User: What surface does this binder cover? It is a 69-residue minibinder against a DUF4258 domain-containing protein from Anaerobutyricum hallii.

Target: MVRVSKHASRRLKERCGLNKKSVQRMADIAFTNGMKQEDATGQLNRWMASLYCANMDANNIRIYGNYVYIFCGITLVTVLHVPHRLKNHVNEQKKRLVRNQEG

Starting binder: DEERPRALIRAAEAFLRNNPDSAGARELLRRFRALRAEMARIPDDDPESTRLVREMVRLQFELKRVIRQ

Folding the sequences together gives this model.
Amino acid sequence: MVRVSKHASRRLKERCGLNKKSVQRMADIAFTNGMKQEDATGQLNRWMASLYCANMDANNIRIYGNYVYIFCGITLVTVLHVPHRLKNHVNEQKKRLVRNQEG
Amino acid sequence: DEERPRALIRAAEAFLRNNPDSAGARELLRRFRALRAEMARIPDDDPESTRLVREMVRLQFELKRVIRQ
């Protein structure tokens, strides 16, 4: 189970409209099942990698649903919306990862 | 509302101002900047782009480690 501070929870409510209970559940799911930066390619990969430069504490990133979850170890630092221009890249690359795992 | 990320570069520059003899941090910052410039010149769908991004991520973690000590 990941850690979510009051500060991170408040920022998530402000940016994404998630209440504290939903933030915890989504963060746990994203940490476990989300797409990792190292599995992304192309424009999505470049954008995700740039997030490390913006967040000194960040050391792993997950994409789940329409959100990008930025972690330091097991602590959720912040959450961002996936940019509109990258939503199709996320969908296509997630499907590719699922197919590869099946097969 | 997200600021453009330059936090790592600013932190490394601040570290070097306080530790001017740190050849390791200076070289890592130089390589990091050069790699970002190289990536800006190639298309996102170029096969080399994925490899360069992996190297950039590795360099930034090395740089973070050095300047946090």

Expert: It covers a helical stretch of the target and the adjoining loops, roughly Q37 to N59. Every structure and binding outcome here is a prediction from a modeled complex, not a measurement.

User: The first trial is R33L, in the binder's second helix, where the arginine has no steady target contact. Is it likely to make the binder stickier?

Expert: No, binding is predicted to be unchanged. Leucine also stays clear of the target, which probably explains why. The starting sequence remains the working design.

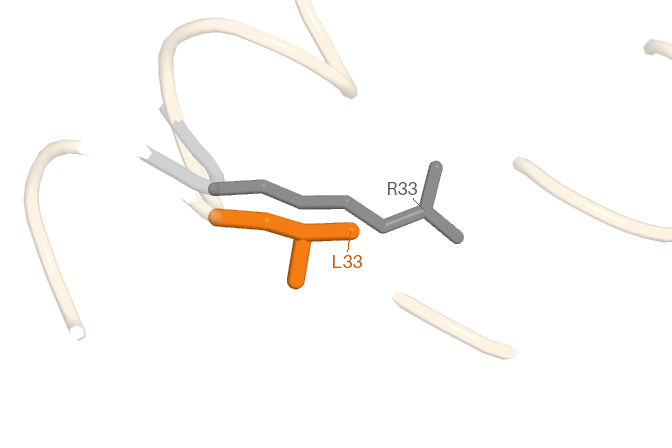
R33L, with the old side chain gray and the new one orange; target residues, blue in these close-ups, are too distant to appear here. Each close-up shows one of several predicted models, with close polar atoms joined by dashes; the discussion ignores those that don't recur across predictions.

User: Binder P5 grazes target C53, and binder R54 grazes target E38. I'm deciding whether to order P5I with R54K. Does it bind better or worse?

Expert: Worse; predicted binding drops, so neither is kept. The variant has no reliable modeled placement, leaving no contacts to interpret, and neither substitution can be blamed alone.

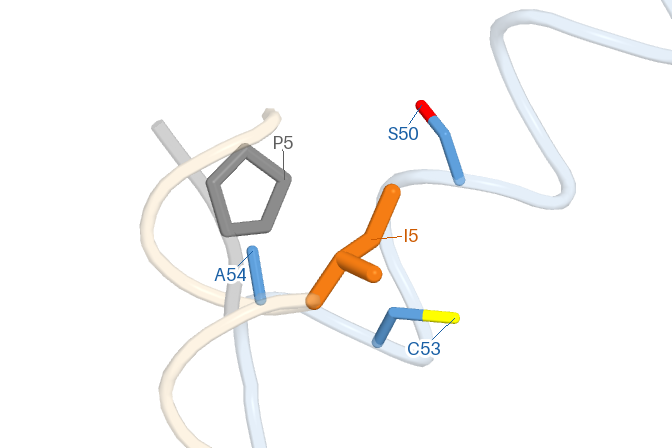
P5I, with the variant laid onto the earlier pose, beside target S50, C53 and A54.

User: In the second helix, binder M39 lies against target R46 and hydrogen-bonds to it through the backbone. Does M39I give better affinity?

Expert: Yes, better predicted affinity, and it joins the working design. Isoleucine keeps both contacts, while the backbone of binder P43 gains a hydrogen bond to R46. The branched side chain may help settle the following binder loop around that arginine.

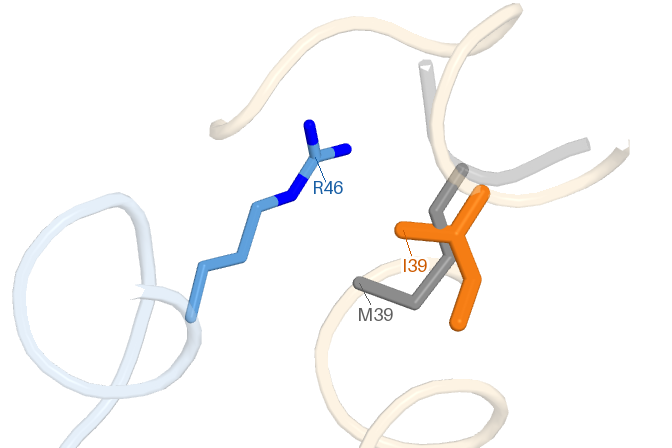
M39I beside target R46.

User: Binder T50, in the third helix, only brushes target A40, T41, G42 and N45. True or false: T50D would favor binding.

Expert: True, and the predicted gain is large, so it is kept. Aspartate rests against target T41 and hydrogen-bonds to N45 and the G42 backbone. Contacts also shift elsewhere, including the loss of a salt bridge from binder D44 to target R46. The likely benefit is that a carboxylate, a good hydrogen-bond acceptor, meets donors that threonine left unused.

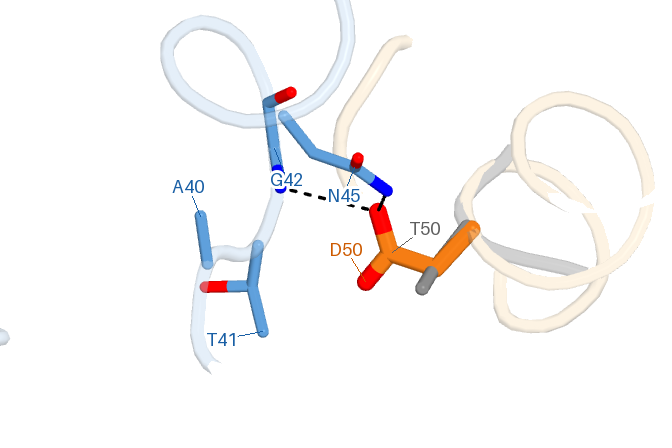
T50D with target A40, T41, G42 and N45.

User: D50M replaces that aspartate, with its hydrogen bonds to target G42 and N45. Is this variant a poorer binder than the working design?

Expert: Yes, it is predicted to be poorer, so D50 stays. Methionine touches target A40, T41 and N45 without hydrogen bonding, and binder V53 loses its packing. This polar patch seems to need more than nonpolar contact.

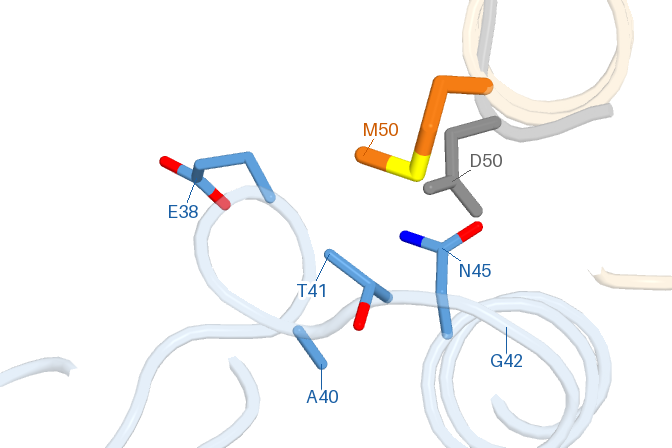
D50M with target E38, A40, T41, G42 and N45.

User: A turn along the helix, binder V53 sits against target N45 and R46. Is V53W likely to be stickier?

Expert: No, it is predicted to be far less sticky, and valine stays. The variant cannot be placed on the target with confidence. Tryptophan may be too bulky for the space between the helices, though there are no dependable contacts to confirm that.

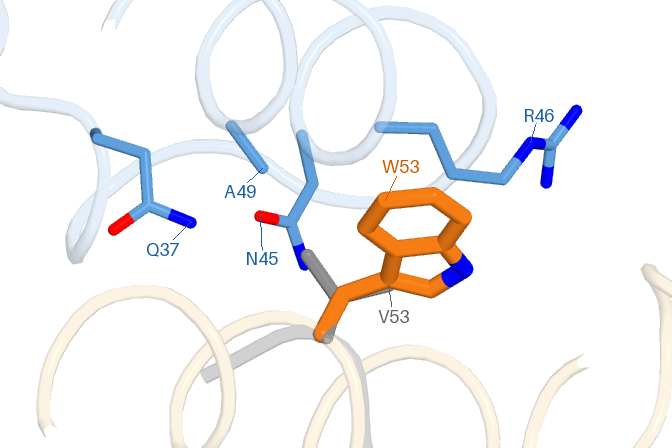
V53W with target Q37, N45, R46 and A49.

User: Binder R4, in the N-terminal loop, just reaches target A54. If I order R4M, should I expect better or worse binding?

Expert: Neither; predicted binding is about the same, and R4 stays. Methionine lies against target S50, L51 and A54, but binder L8 loses a backbone hydrogen bond to target C53, and binder R68 stops packing against target M56. The gains and losses may cancel.

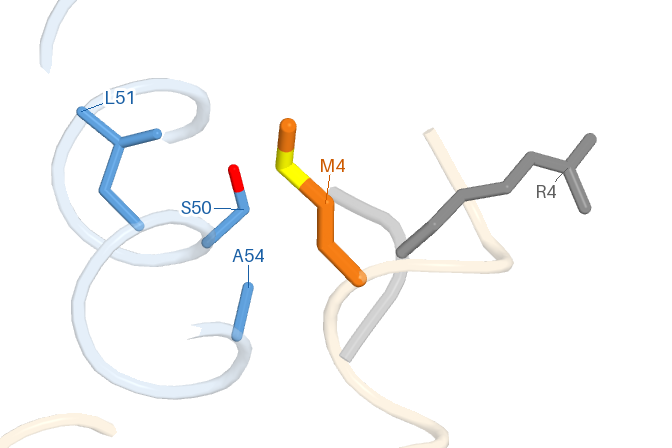
R4M with target S50, L51 and A54.

User: Binder S49, in the third helix, hydrogen-bonds to target R46. Does S49V improve affinity?

Expert: No, predicted affinity is far poorer, so serine stays. Valine makes no lasting target contact, and the backbones of binder I42 and P43 lose their hydrogen bonds to R46. Binder D44 regains its salt bridge to that arginine, apparently without compensating. The small hydroxyl probably holds R46 where the loop's carbonyls can reach it.

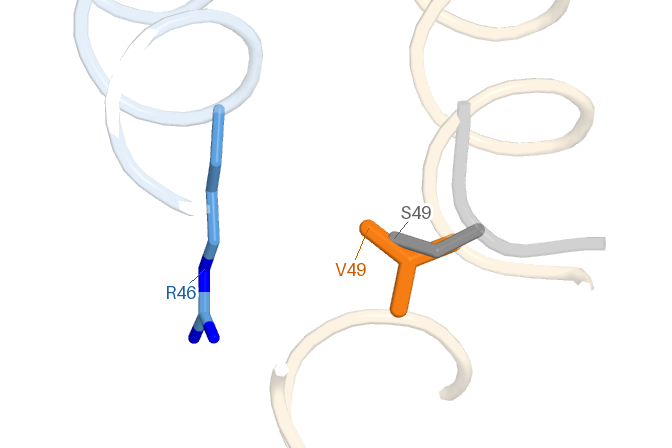
S49V beside target R46.

User: In that loop, binder P43 has a backbone hydrogen bond to target R46. True or false: P43Q would favor binding.

Expert: False; computed binding is essentially unaffected, and proline stays. Glutamine makes the same bond, presumably because a backbone carbonyl is available with either side chain.

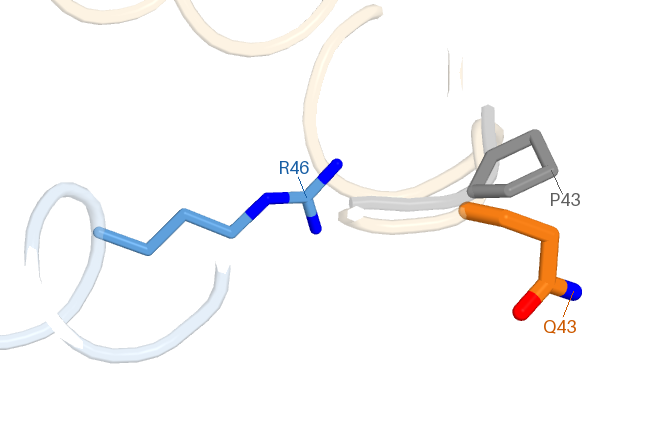
P43Q beside target R46.

User: Binder E2 skims target S50, and binder P5 rests on target C53. Is a variant with E2A and P5M a poorer binder?

Expert: No, it is predicted to be equivalent, and neither is kept. Binder A2 has no steady contact, while M5 touches target S50 and C53. Binder D1 and R4 also reach S50, but binder L8 and A11 come off target M56. Contact at the terminus may simply be traded for contact along the first helix.

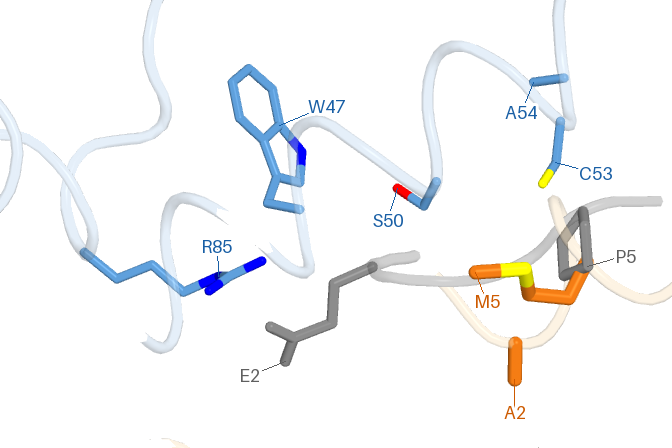
P5M and E2A with target W47, S50, C53, A54 and R85.

User: What about E2A with E3A? Binder E2 skims target S50, and the E3 backbone hydrogen-bonds to it. Is the pair likely to be stickier?

Expert: No, binding is expected to be unchanged, and the working design stands. Neither alanine keeps a steady target contact, which suggests that these glutamates contribute little.

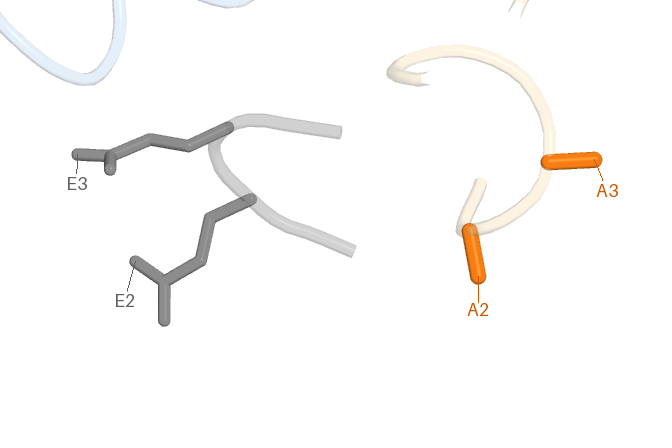
E3A and E2A, with the old binder laid onto the new pose and no target residue near enough to draw.

User: Binder K64, in the third helix, leans on target M56 and hydrogen-bonds to the backbones of target Y52, N55 and A58. Before I order K64Q, does it bind better or worse?

Expert: Much worse; predicted binding drops sharply, so it is not adopted. Glutamine still touches target M56 but hydrogen-bonds only to that residue's backbone, and binder A11 and F32 lose their packing. In this design, lysine's ammonium group seems to anchor a cluster of target carbonyls as a neutral amide cannot.

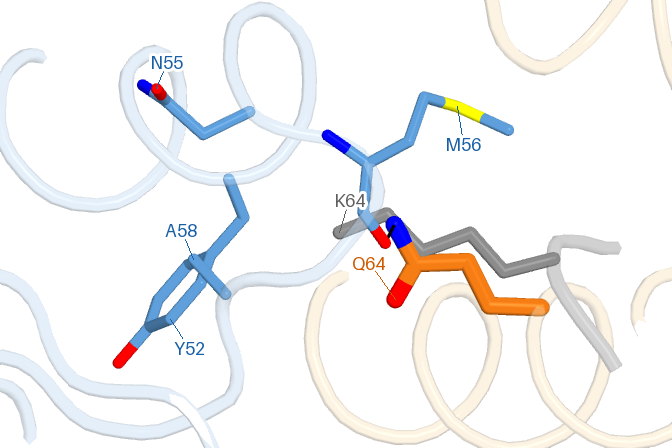
K64Q with target Y52, N55, M56 and A58.

User: Back at binder D50, which touches target T41 and bonds to G42 and N45, does D50Q give better affinity?

Expert: No, about equal predicted affinity, so aspartate stays. Glutamine lies against target T41 and N45 and hydrogen-bonds to the A40 backbone. Binder V53 loses its packing, as it does with methionine, so that loss alone is unlikely to explain the D50M result. A hydrogen bond to this target loop appears to matter more than negative charge.

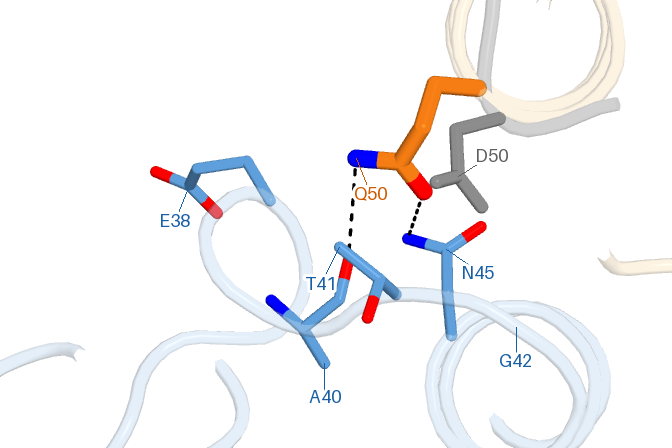
D50Q with target E38, A40, T41, G42 and N45.

User: Binder F61, in the third helix, nestles against target Y52 and N59. True or false: F61W would favor binding.

Expert: False; it is predicted to disfavor binding, and phenylalanine stays. Tryptophan keeps N59 but loses Y52, while binder R4 picks up target S50 and L51. The larger ring probably fits less well against the tyrosine.

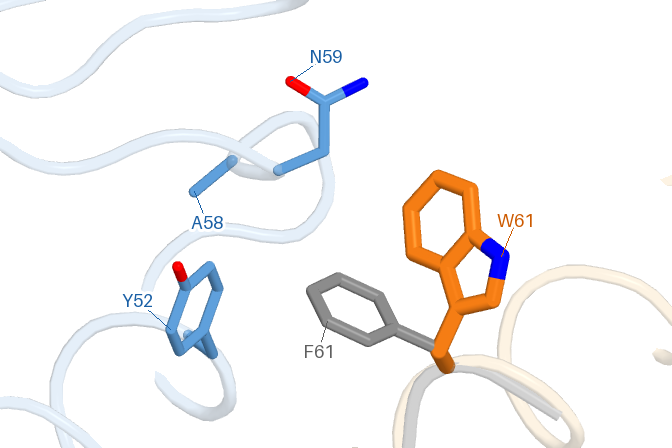
F61W with target Y52, A58 and N59.

User: Near the end of that helix, binder R68 touches target M56 and forms a salt bridge with target D57. Is R68E a poorer binder?

Expert: Yes, poorer in the predictions, so arginine stays. Glutamate only brushes M56, and the salt bridge is gone. Other contacts shift too, but the likeliest cause is placing a negative charge near the acidic D57.

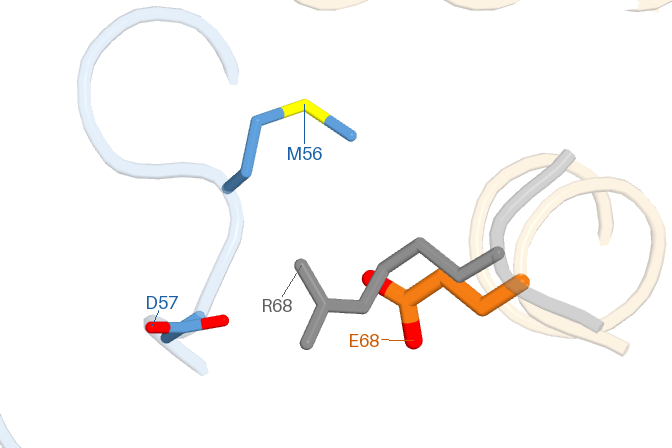
R68E with target M56 and D57.

User: The binder's own M56 grazes target A49, and binder Q60 sits against target Y52 and C53, both from the third helix. Are M56L and Q60K together likely to make it stickier?

Expert: Yes, it is predicted to be stickier, and both enter the working design. Binder L56 meets target C53. Binder K60 lies against target Y52, C53 and M56 and hydrogen-bonds to the backbones of target Y52, N55, M56 and A58. Binder K64 gives up its bond to Y52 and forms a salt bridge with target D57. K60 appears to take over the carbonyl cluster, although neither substitution is tested alone, so the credit belongs to the pair.

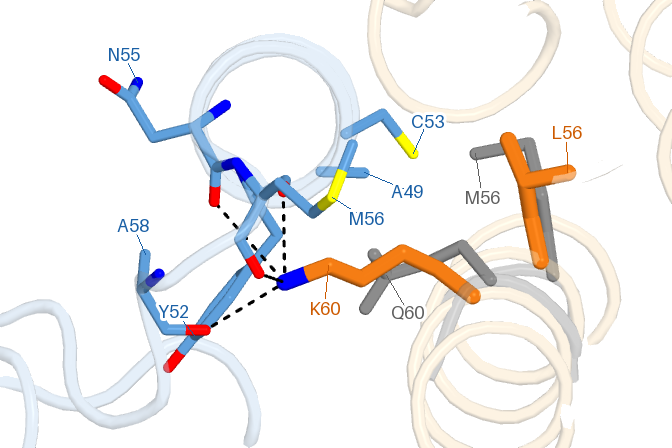
Q60K and M56L with target A49, Y52, C53, N55, M56 and A58.

User: Binder K64 now touches target M56, bonds to its backbone and pairs with target D57. Does K64V give better affinity than the working design has?

Expert: Yes, better predicted affinity, and it is kept. Valine makes only glancing contact with target M56, while binder R68 regains its packing there and its salt bridge with D57. Unlike in the K64Q trial, K60 is present to serve the carbonyls. A second lysine may now be redundant, crowding positive charge between K60 and R68.

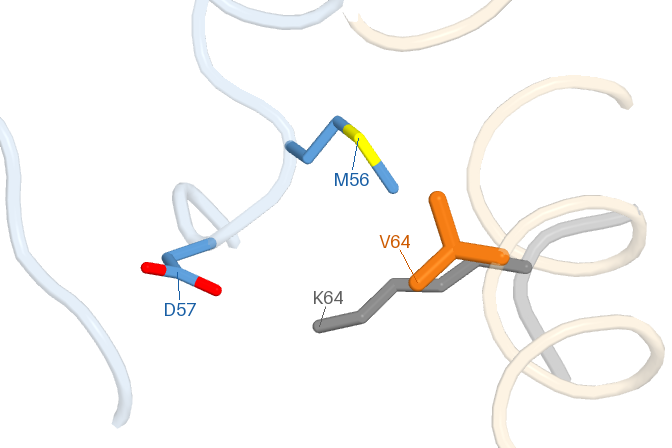
K64V with target M56 and D57.

User: Which design comes out best overall?

Expert: The one carrying M39I, T50D, M56L, Q60K and K64V. It is predicted to bind far better than the start, with a confidently modeled interface.

Final binder: DEERPRALIRAAEAFLRNNPDSAGARELLRRFRALRAEIARIPDDDPESDRLVRELVRLKFELVRVIRQ

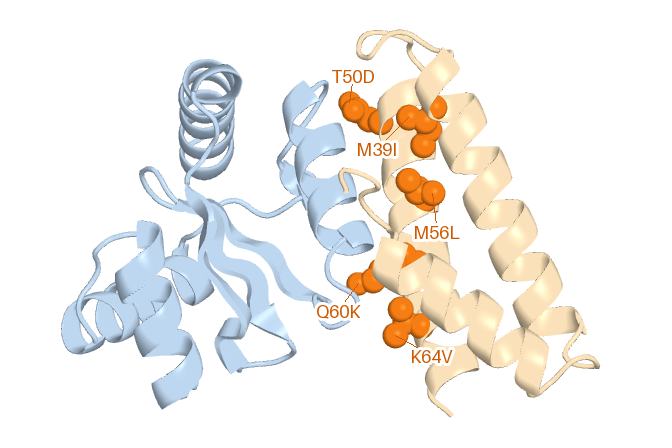
The final complex, with the target pale blue, the binder pale orange and the side chains that differ from the start as orange spheres.

User: What does this target want from a binder?

Expert: The predictions favor three polar anchors. The target's backbone carbonyls between Y52 and A58 suit a lysine, supplied in the best design by binder position 60 alongside L56. With that in place, valine is favored over lysine at 64. The target's A40 to N45 stretch suits a hydrogen-bonding aspartate or glutamine at binder position 50. Target R46 is best held by binder S49 and the backbone of positions 39, 42 and 43, with isoleucine preferred to methionine at 39.

Around these anchors, the favored design keeps compact valines at binder 53 and 57 against the target helix, F61 against target Y52, and a positive R68 beside target D57. Binder L8 and A11 cover target M56, and binder F32 covers target C53.

The predictions disfavor tryptophan at binder 53 or 61, valine at 49, methionine in place of D50, glutamate at 68, and removing the lysine that serves the carbonyls without a replacement. The substitutions tried at 33, 43 and the N-terminus offer no predicted gain.